Client: The target is a nuclease from Sphingomonadales: MLFLMALLAAGPFSCTVTRVHDGDGPLWCSNGIKVRIAGVQAPDFESAAPCHRSDSRRANYICNDAAAARSQQIVERIVLHQTMTCQPMGTSYSRVVARCTLGDGRSLSCAVVTAGAAVRWDRYWRQYRMGECR

The starting nanobody, numbered sequentially along its chain, is: QVQLVESGGGLVQPGGSLRLSCAASGFTFSKALMIWVRQAPGKGPEWIAYILNNVAIDRDDSTKGRFTISRDNAKNTLYLQMTSLKPEDTALYYCARLGPIPGMPYYRGPGTQVTVSS

The two are predicted to dock like this:
């Protein structure tokens, strides 16, 4: 089982960001890829699917339009019209969960956490083998 | 249950062409990240190309311009069109699916052998 997991290593892809949905994505790439920022969680818009869950996991989400809009704006300032190199980690719906590196070498996930747009989601941070933020 | 079955391999002369197919079942194929991987004897696995929705991502190396990944979502089938084949392309070729949940193992087929020899 572990050996099979180690055998799958897709290479990175380029994402030039044309649109930001919210603070943890999706980010829309000019090539048509939609990226979910790996290992972070941001406030969701109240109309978004996580805010309409009927099970106990609903409590894991912050549903607040103003907070989501502030988070979105912060992420836009970091990524909009910038080109990132992204390592795919998994898929969710029609999006890829990716660890992305900004043009200046910073981890995108670390940049959005440091800027206050999102928080670490520690379970996924560990699963994606994400390092410490500087 | 997830199944991936490759076909289309065989013995071919240098300069030849092959089209590999990967028949998929047991998951929503159109939403999956699908990958072609090859493994030559005594070497580690090497990804060739993958496809996200309708966006193909390939390596910028010796296979550049010779191998093309595509998918037919109506037939749940992944393809790899190979042209200008070289002896160094000799390997077991298999398709794989990246897991939908982080930390989940990937799924792969048993593979199809491609042998490029005079």
């Amino acid at each position: 089982m572990l050996f099979l997991m180690a055998l799958l290593a897709a290479g990175p892809f380029s994402c030039t960001v044309t649109r930001v949905h919210d603070g943890d994505g999706p980010l829309w790439c000019s090539n048509g890829i939609k990226v979910r920022i790996a290992g972070v969680q941001a406030p969701d818009f109240e109309s978004a699917a996580p805010c309409h869950r009927s099970d106990s996991r609903r409590a894991n989400y912050i549903c607040n339009d103003a907070a989501a809009a502030r988070s979105q704006q912060i992420v836009e300032r970091i990524v909009l019209h910038q080109t990132m190199t992204c390592q795919p980690m998994g898929t969710s719906y029609s999006r890829v969960v990716a660890r992305c590196t900004l043009g200046d070498g910073r981890s995108l996930s670390c940049a959005v956490v440091t800027a206050g747009a999102a928080v670490r989601w520690d379970r996924y941070w560990r699963q994606y083998r994400m390092g410490e933020c500087r | 249950q997830v199944q991936l079955v490759e076909s289309g391999g065989g013995l071919v002369q240098p300069g030849g062409s092959l089209r590999l197919s990967c028949a998929a079942s047991g998951f929503t194929f159109s939403k999956a990240l699908m990958i072609w991987v090859r493994q030559a004897p005594g070497k580690g696995p090497e990804w060739i190309a993958y496809i996200l929705n309708n966006v193909a991502i390939d390596r910028d190396d010796s296979t550049k311009g010779r191998f093309t990944i595509s998918r037919d979502n109506a037939k749940n089938t992944l393809y790899l069109q190979m042209t200008s084949l070289k002896p160094e392309d000799t390997a077991l070729y298999y398709c794989a699916r990246l897991g939908p949940i982080p930390g989940m193992p990937y799924y792969r087929g048993p593979g199809t052998q491609v042998t490029v020899s005079s």

Consultant: All the structures and binding outcomes here are computed, not measured.

Client: True or false: with Y106F in CDR3, predicted binding falls below that of the starting design.

Consultant: False; it is about the same. Binder Y106 lies against the target's M5, L7 and L8, whereas phenylalanine keeps only M5. The hydroxyl and those leucine contacts seem dispensable. The starting design remains the incumbent, our best so far.

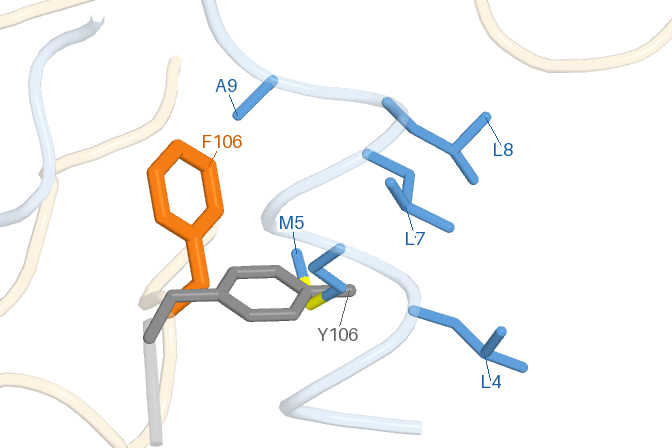
Y106F near target M5, L7 and L8, with the old side chain gray, the new one orange and target residues blue. Only one of the repeated predictions is pictured each time, with dashes for its possible hydrogen bonds; the text goes by what most predictions agree on, which may be fewer bonds.

Client: Would you expect G99V in CDR3 to loosen the binder's hold?

Consultant: Yes, the predicted hold is far looser. G99 only grazes target G90 and T91, and with valine no reliable pose emerges. Such faint contacts don't explain the loss, though the loop may need glycine's backbone freedom.

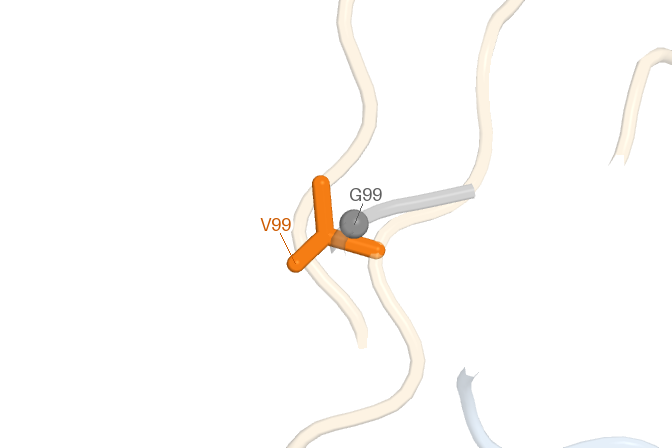
G99V laid onto the earlier pose, with no target residue close enough to draw.

Client: Would the I35V variant bind less well than the incumbent?

Consultant: Yes, it is predicted to bind less well. I35 in CDR1 rests on target A10, while valine, one carbon smaller, makes no lasting contact. The pose shifts and binder Y106 loses target M5, so isoleucine's reach probably helps seat the binder.

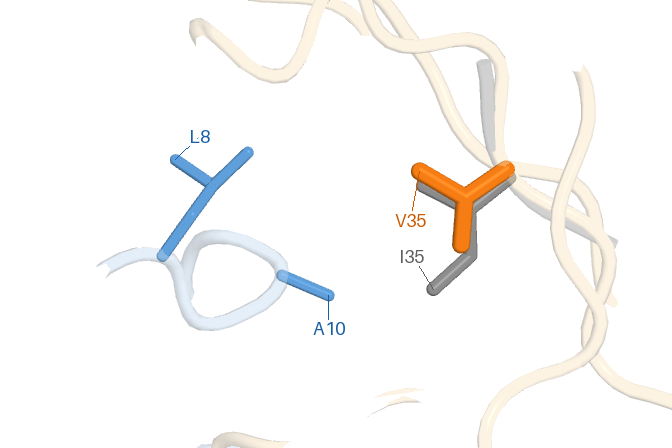
I35V beside target L8 and A10.

Client: True or false: V55W in CDR2 weakens predicted binding.

Consultant: True, and by a lot. V55 fits against target N31, G32 and I33, and the tryptophan variant cannot be placed with confidence. Its double ring is probably too bulky for that spot.

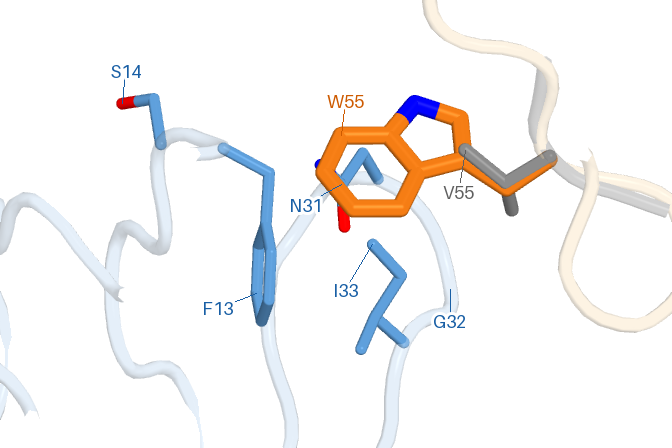
V55W laid onto the earlier pose, near target N31, G32 and I33.

Client: Would you expect I57T in CDR2 to loosen the hold?

Consultant: Yes, the modelled hold loosens. I57 leans on target F13, and with threonine the pose becomes uncertain. A smaller, polar side chain is likely a poor partner for that hydrophobic ring.

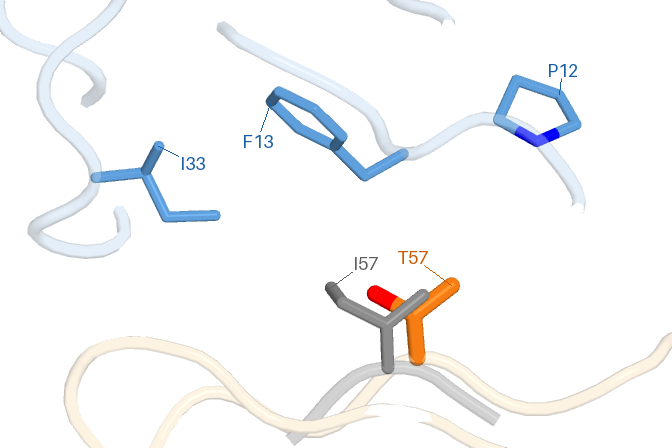
I57T with target P12, F13 and I33.

Client: Would the Y106A variant bind less well than the incumbent?

Consultant: No, it is predicted to bind better, and becomes the incumbent. Alanine gives up tyrosine's contacts with target M5, L7 and L8 and makes no steady ones, so contacts don't explain the gain. Since phenylalanine changes little, an aromatic ring here may cost more to accommodate than it returns.

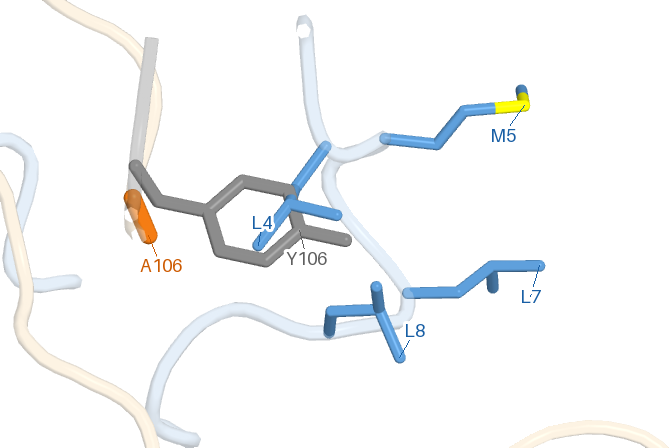
Y106A near target M5, L7 and L8.

Client: True or false: adding P102Y in CDR3 leaves predicted binding below the new incumbent's.

Consultant: False; the two are about level. P102 touches target Y124 and Y128. Tyrosine keeps only Y128, while binder Y94 and R108 pick up target M5. These changes may offset each other, and proline stays.

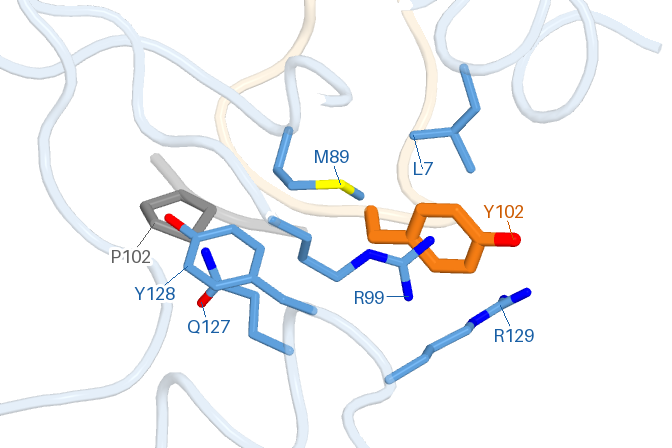
P102Y near target M89, Q127 and Y128, with the old binder laid onto the new pose.

Client: Would you expect L52F in CDR2 to loosen the hold?

Consultant: No, the computed hold tightens. Leucine meets only target V96, whereas phenylalanine spreads across T91, S94, R95 and V96. The broad, flat ring seems to cover this patch of strand and loop more fully. The incumbent now carries L52F+Y106A.

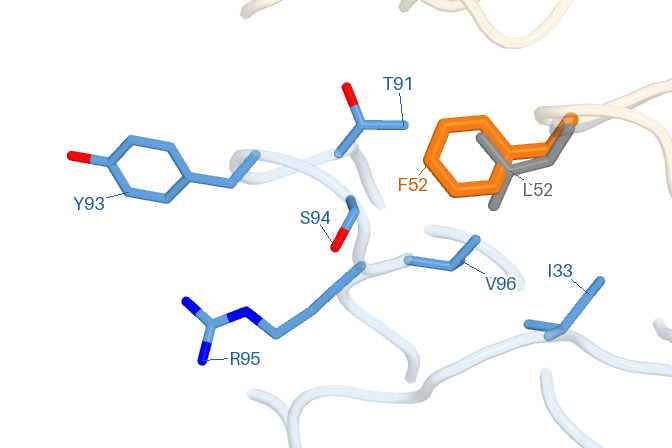
L52F with target T91, S94, R95 and V96.

Client: Would the V55T variant bind less well than that design?

Consultant: No, about as well in the predictions. Threonine keeps valine's packing with target N31 and I33, drops G32, and adds a hydrogen bond to the N31 backbone. Its valine-like size probably fits where tryptophan's doesn't, and the bond may only repay the cost of taking a hydroxyl out of water. Valine stays.

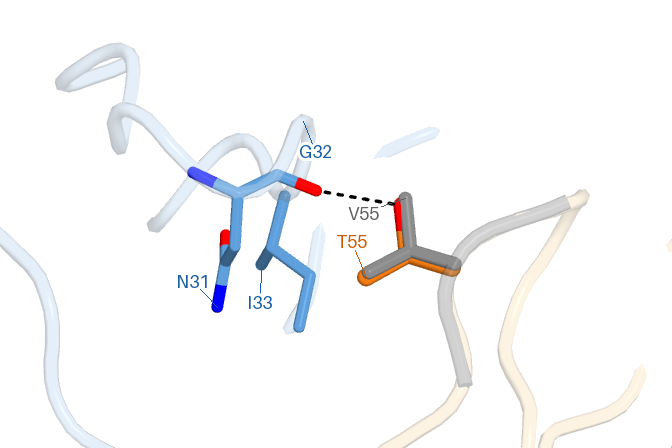
V55T beside target N31, G32 and I33.

Client: True or false: with L33W in CDR1, the binder falls short of the incumbent.

Consultant: True; predicted binding is far weaker. L33 just brushes target A10, P88, T91 and V96, and tryptophan leaves no dependable pose. Light contact with several neighbours need not mean spare room, and a large ring may prop the surfaces apart.

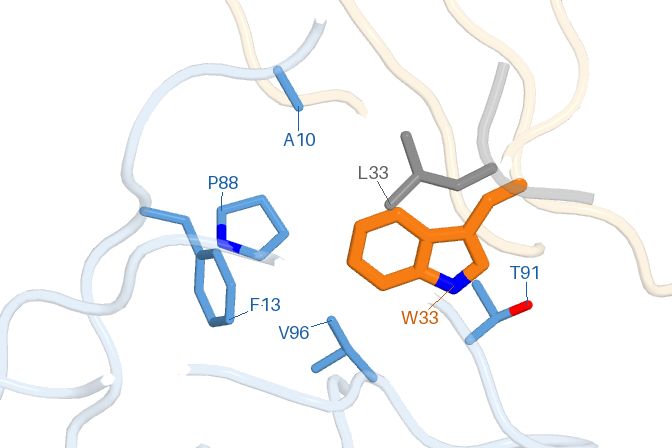
L33W among target A10, P88, T91 and V96.

Client: Would you expect Y50P in CDR2 to loosen the hold?

Consultant: Yes, the predicted hold loosens sharply. Y50 lies against target A10, G11 and P88 and hydrogen-bonds to the G11 backbone. The proline variant has no convincing pose. Proline offers neither an aromatic face nor a hydrogen-bond donor, and may also distort the binder's backbone.

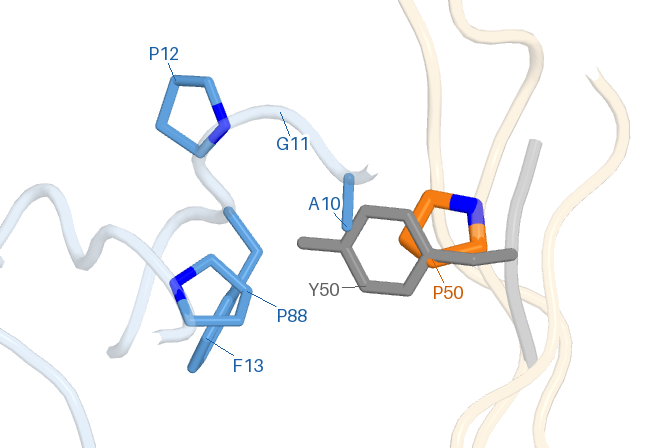
Y50P laid onto the earlier pose, near target A10, G11 and P88.

Client: Would the P102T variant bind less well than the incumbent?

Consultant: No, it is expected to bind about as well. In this incumbent, P102 meets target M89 and Y128, while threonine merely skims Q127. Together with the tyrosine round, that suggests little depends on this side chain. Proline is kept.

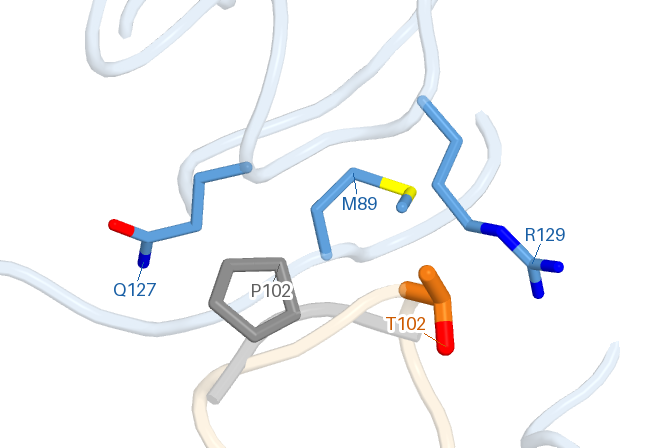
P102T near target M89, Q127 and R129, with the old binder laid onto the new pose.

Client: True or false: F52D lowers predicted binding.

Consultant: True, drastically. F52 covers target T91, S94, R95 and V96, but aspartate yields no trustworthy pose, despite the positive R95 nearby. Phenylalanine ranking above leucine, with aspartate far behind, suggests this patch rewards nonpolar area and penalizes a buried charge.

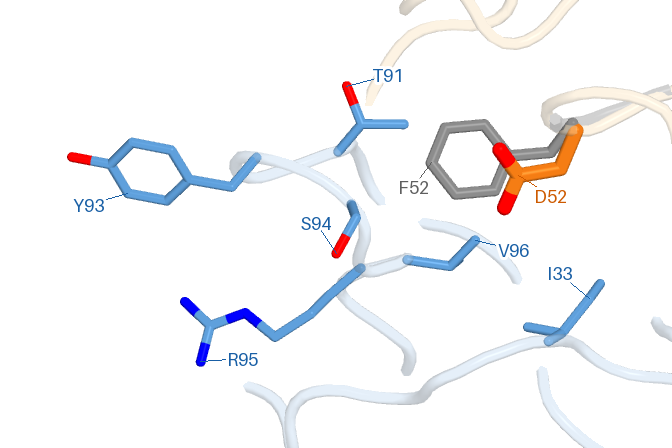
F52D laid onto the earlier pose, near target T91, S94, R95 and V96.

Client: Would you expect L33R to loosen the hold?

Consultant: Yes, the modelled hold is much looser. Leucine's light contacts with target A10, P88, T91 and V96 give way to an uncertain pose. Arginine brings length and charge to mostly nonpolar surroundings. Since tryptophan also fares badly, size may be the shared problem.

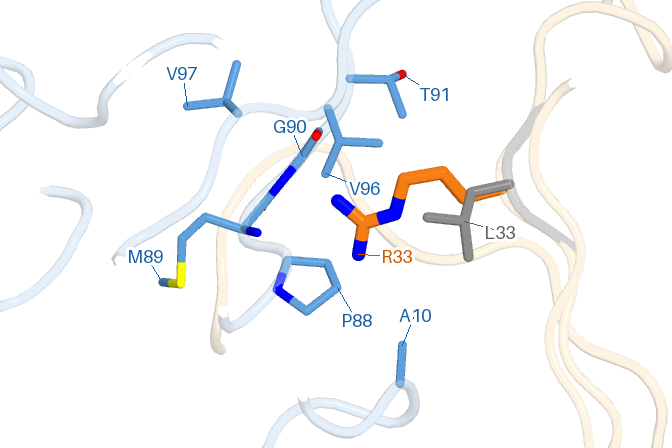
L33R laid onto the earlier pose, among target A10, P88, T91 and V96.

Client: Would the Y50W variant bind less well than the incumbent?

Consultant: No, it is predicted to bind better, and takes over as incumbent. Tryptophan retains tyrosine's contacts with target A10, G11 and P88 and the hydrogen bond to the G11 backbone, and also reaches F13 and I33. Unlike proline, it supplies a donor and a wider ring, which plausibly explains the gain.

Its neighbours adjust too. Binder L33 and W47 gain packing with target T91 and P12, respectively, while binder V55 loses target N31 and binder I57 loses target I33.

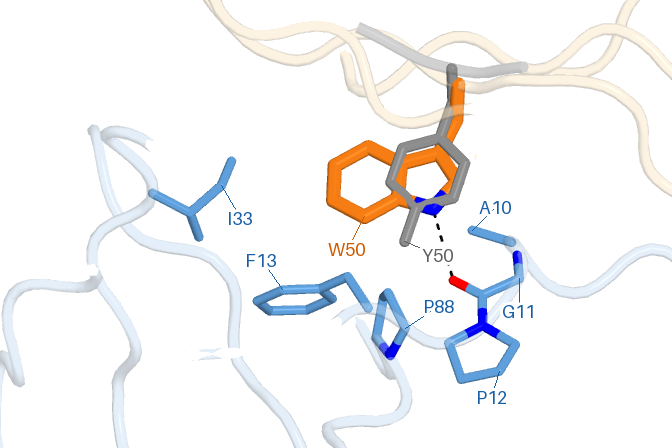
Y50W with target A10, G11, F13, I33 and P88.

Client: True or false: with N53D in CDR2, predicted binding no longer matches the incumbent's.

Consultant: False; it is about equal. N53 hardly reaches target S94 in this design, and aspartate has no stable contact, so its charge may simply sit in water. Elsewhere, binder V55 regains target N31, binder P105 meets target L8, and binder G103 forms a backbone-to-backbone hydrogen bond with target M89. These bring no clear benefit, and asparagine stays.

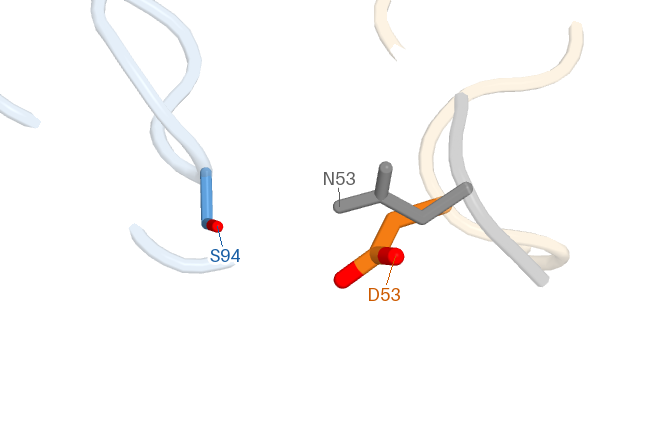
N53D beside target S94.

Client: Which design comes out best overall?

Consultant: The one carrying Y50W+L52F+Y106A. It is predicted to bind far better than the start, and its interface is modelled with confidence.

Its sequence is: QVQLVESGGGLVQPGGSLRLSCAASGFTFSKALMIWVRQAPGKGPEWIAWIFNNVAIDRDDSTKGRFTISRDNAKNTLYLQMTSLKPEDTALYYCARLGPIPGMPAYRGPGTQVTVSS

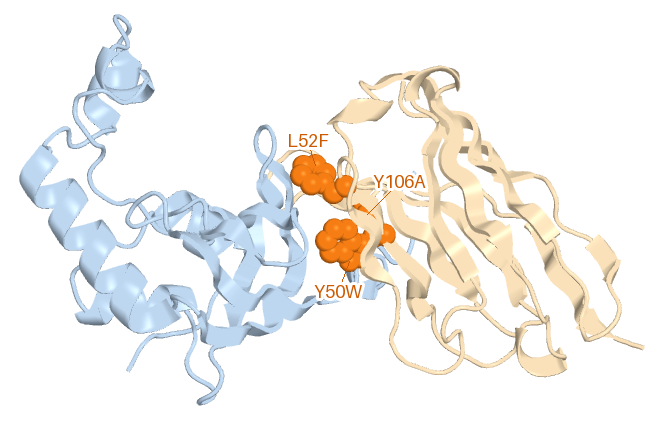
The whole final complex, with the target pale blue, the binder pale orange and the side chains that differ from the start as orange spheres.

Client: So what does this target want from a binder?

Consultant: The predictions favor large aromatic side chains at two CDR2 positions. Binder W50 spans target A10, G11, F13, I33 and P88 and hydrogen-bonds to the G11 backbone, while binder F52 covers target I33, T91 and S94 through V96.

Around them, the predictions favor moderately sized, mostly nonpolar binder residues: L33 against target T91, I35 against A10, I57 against F13, and valine or threonine at 55 beside I33. In CDR3 they favor glycine at 99 and alanine over an aromatic ring at 106. Positions 53 and 102 tolerate the substitutions tried.

They argue against bulk at binder positions 33 and 55, charge at 33 and 52, proline at 50, valine at 99, and trimming the isoleucines at 35 and 57.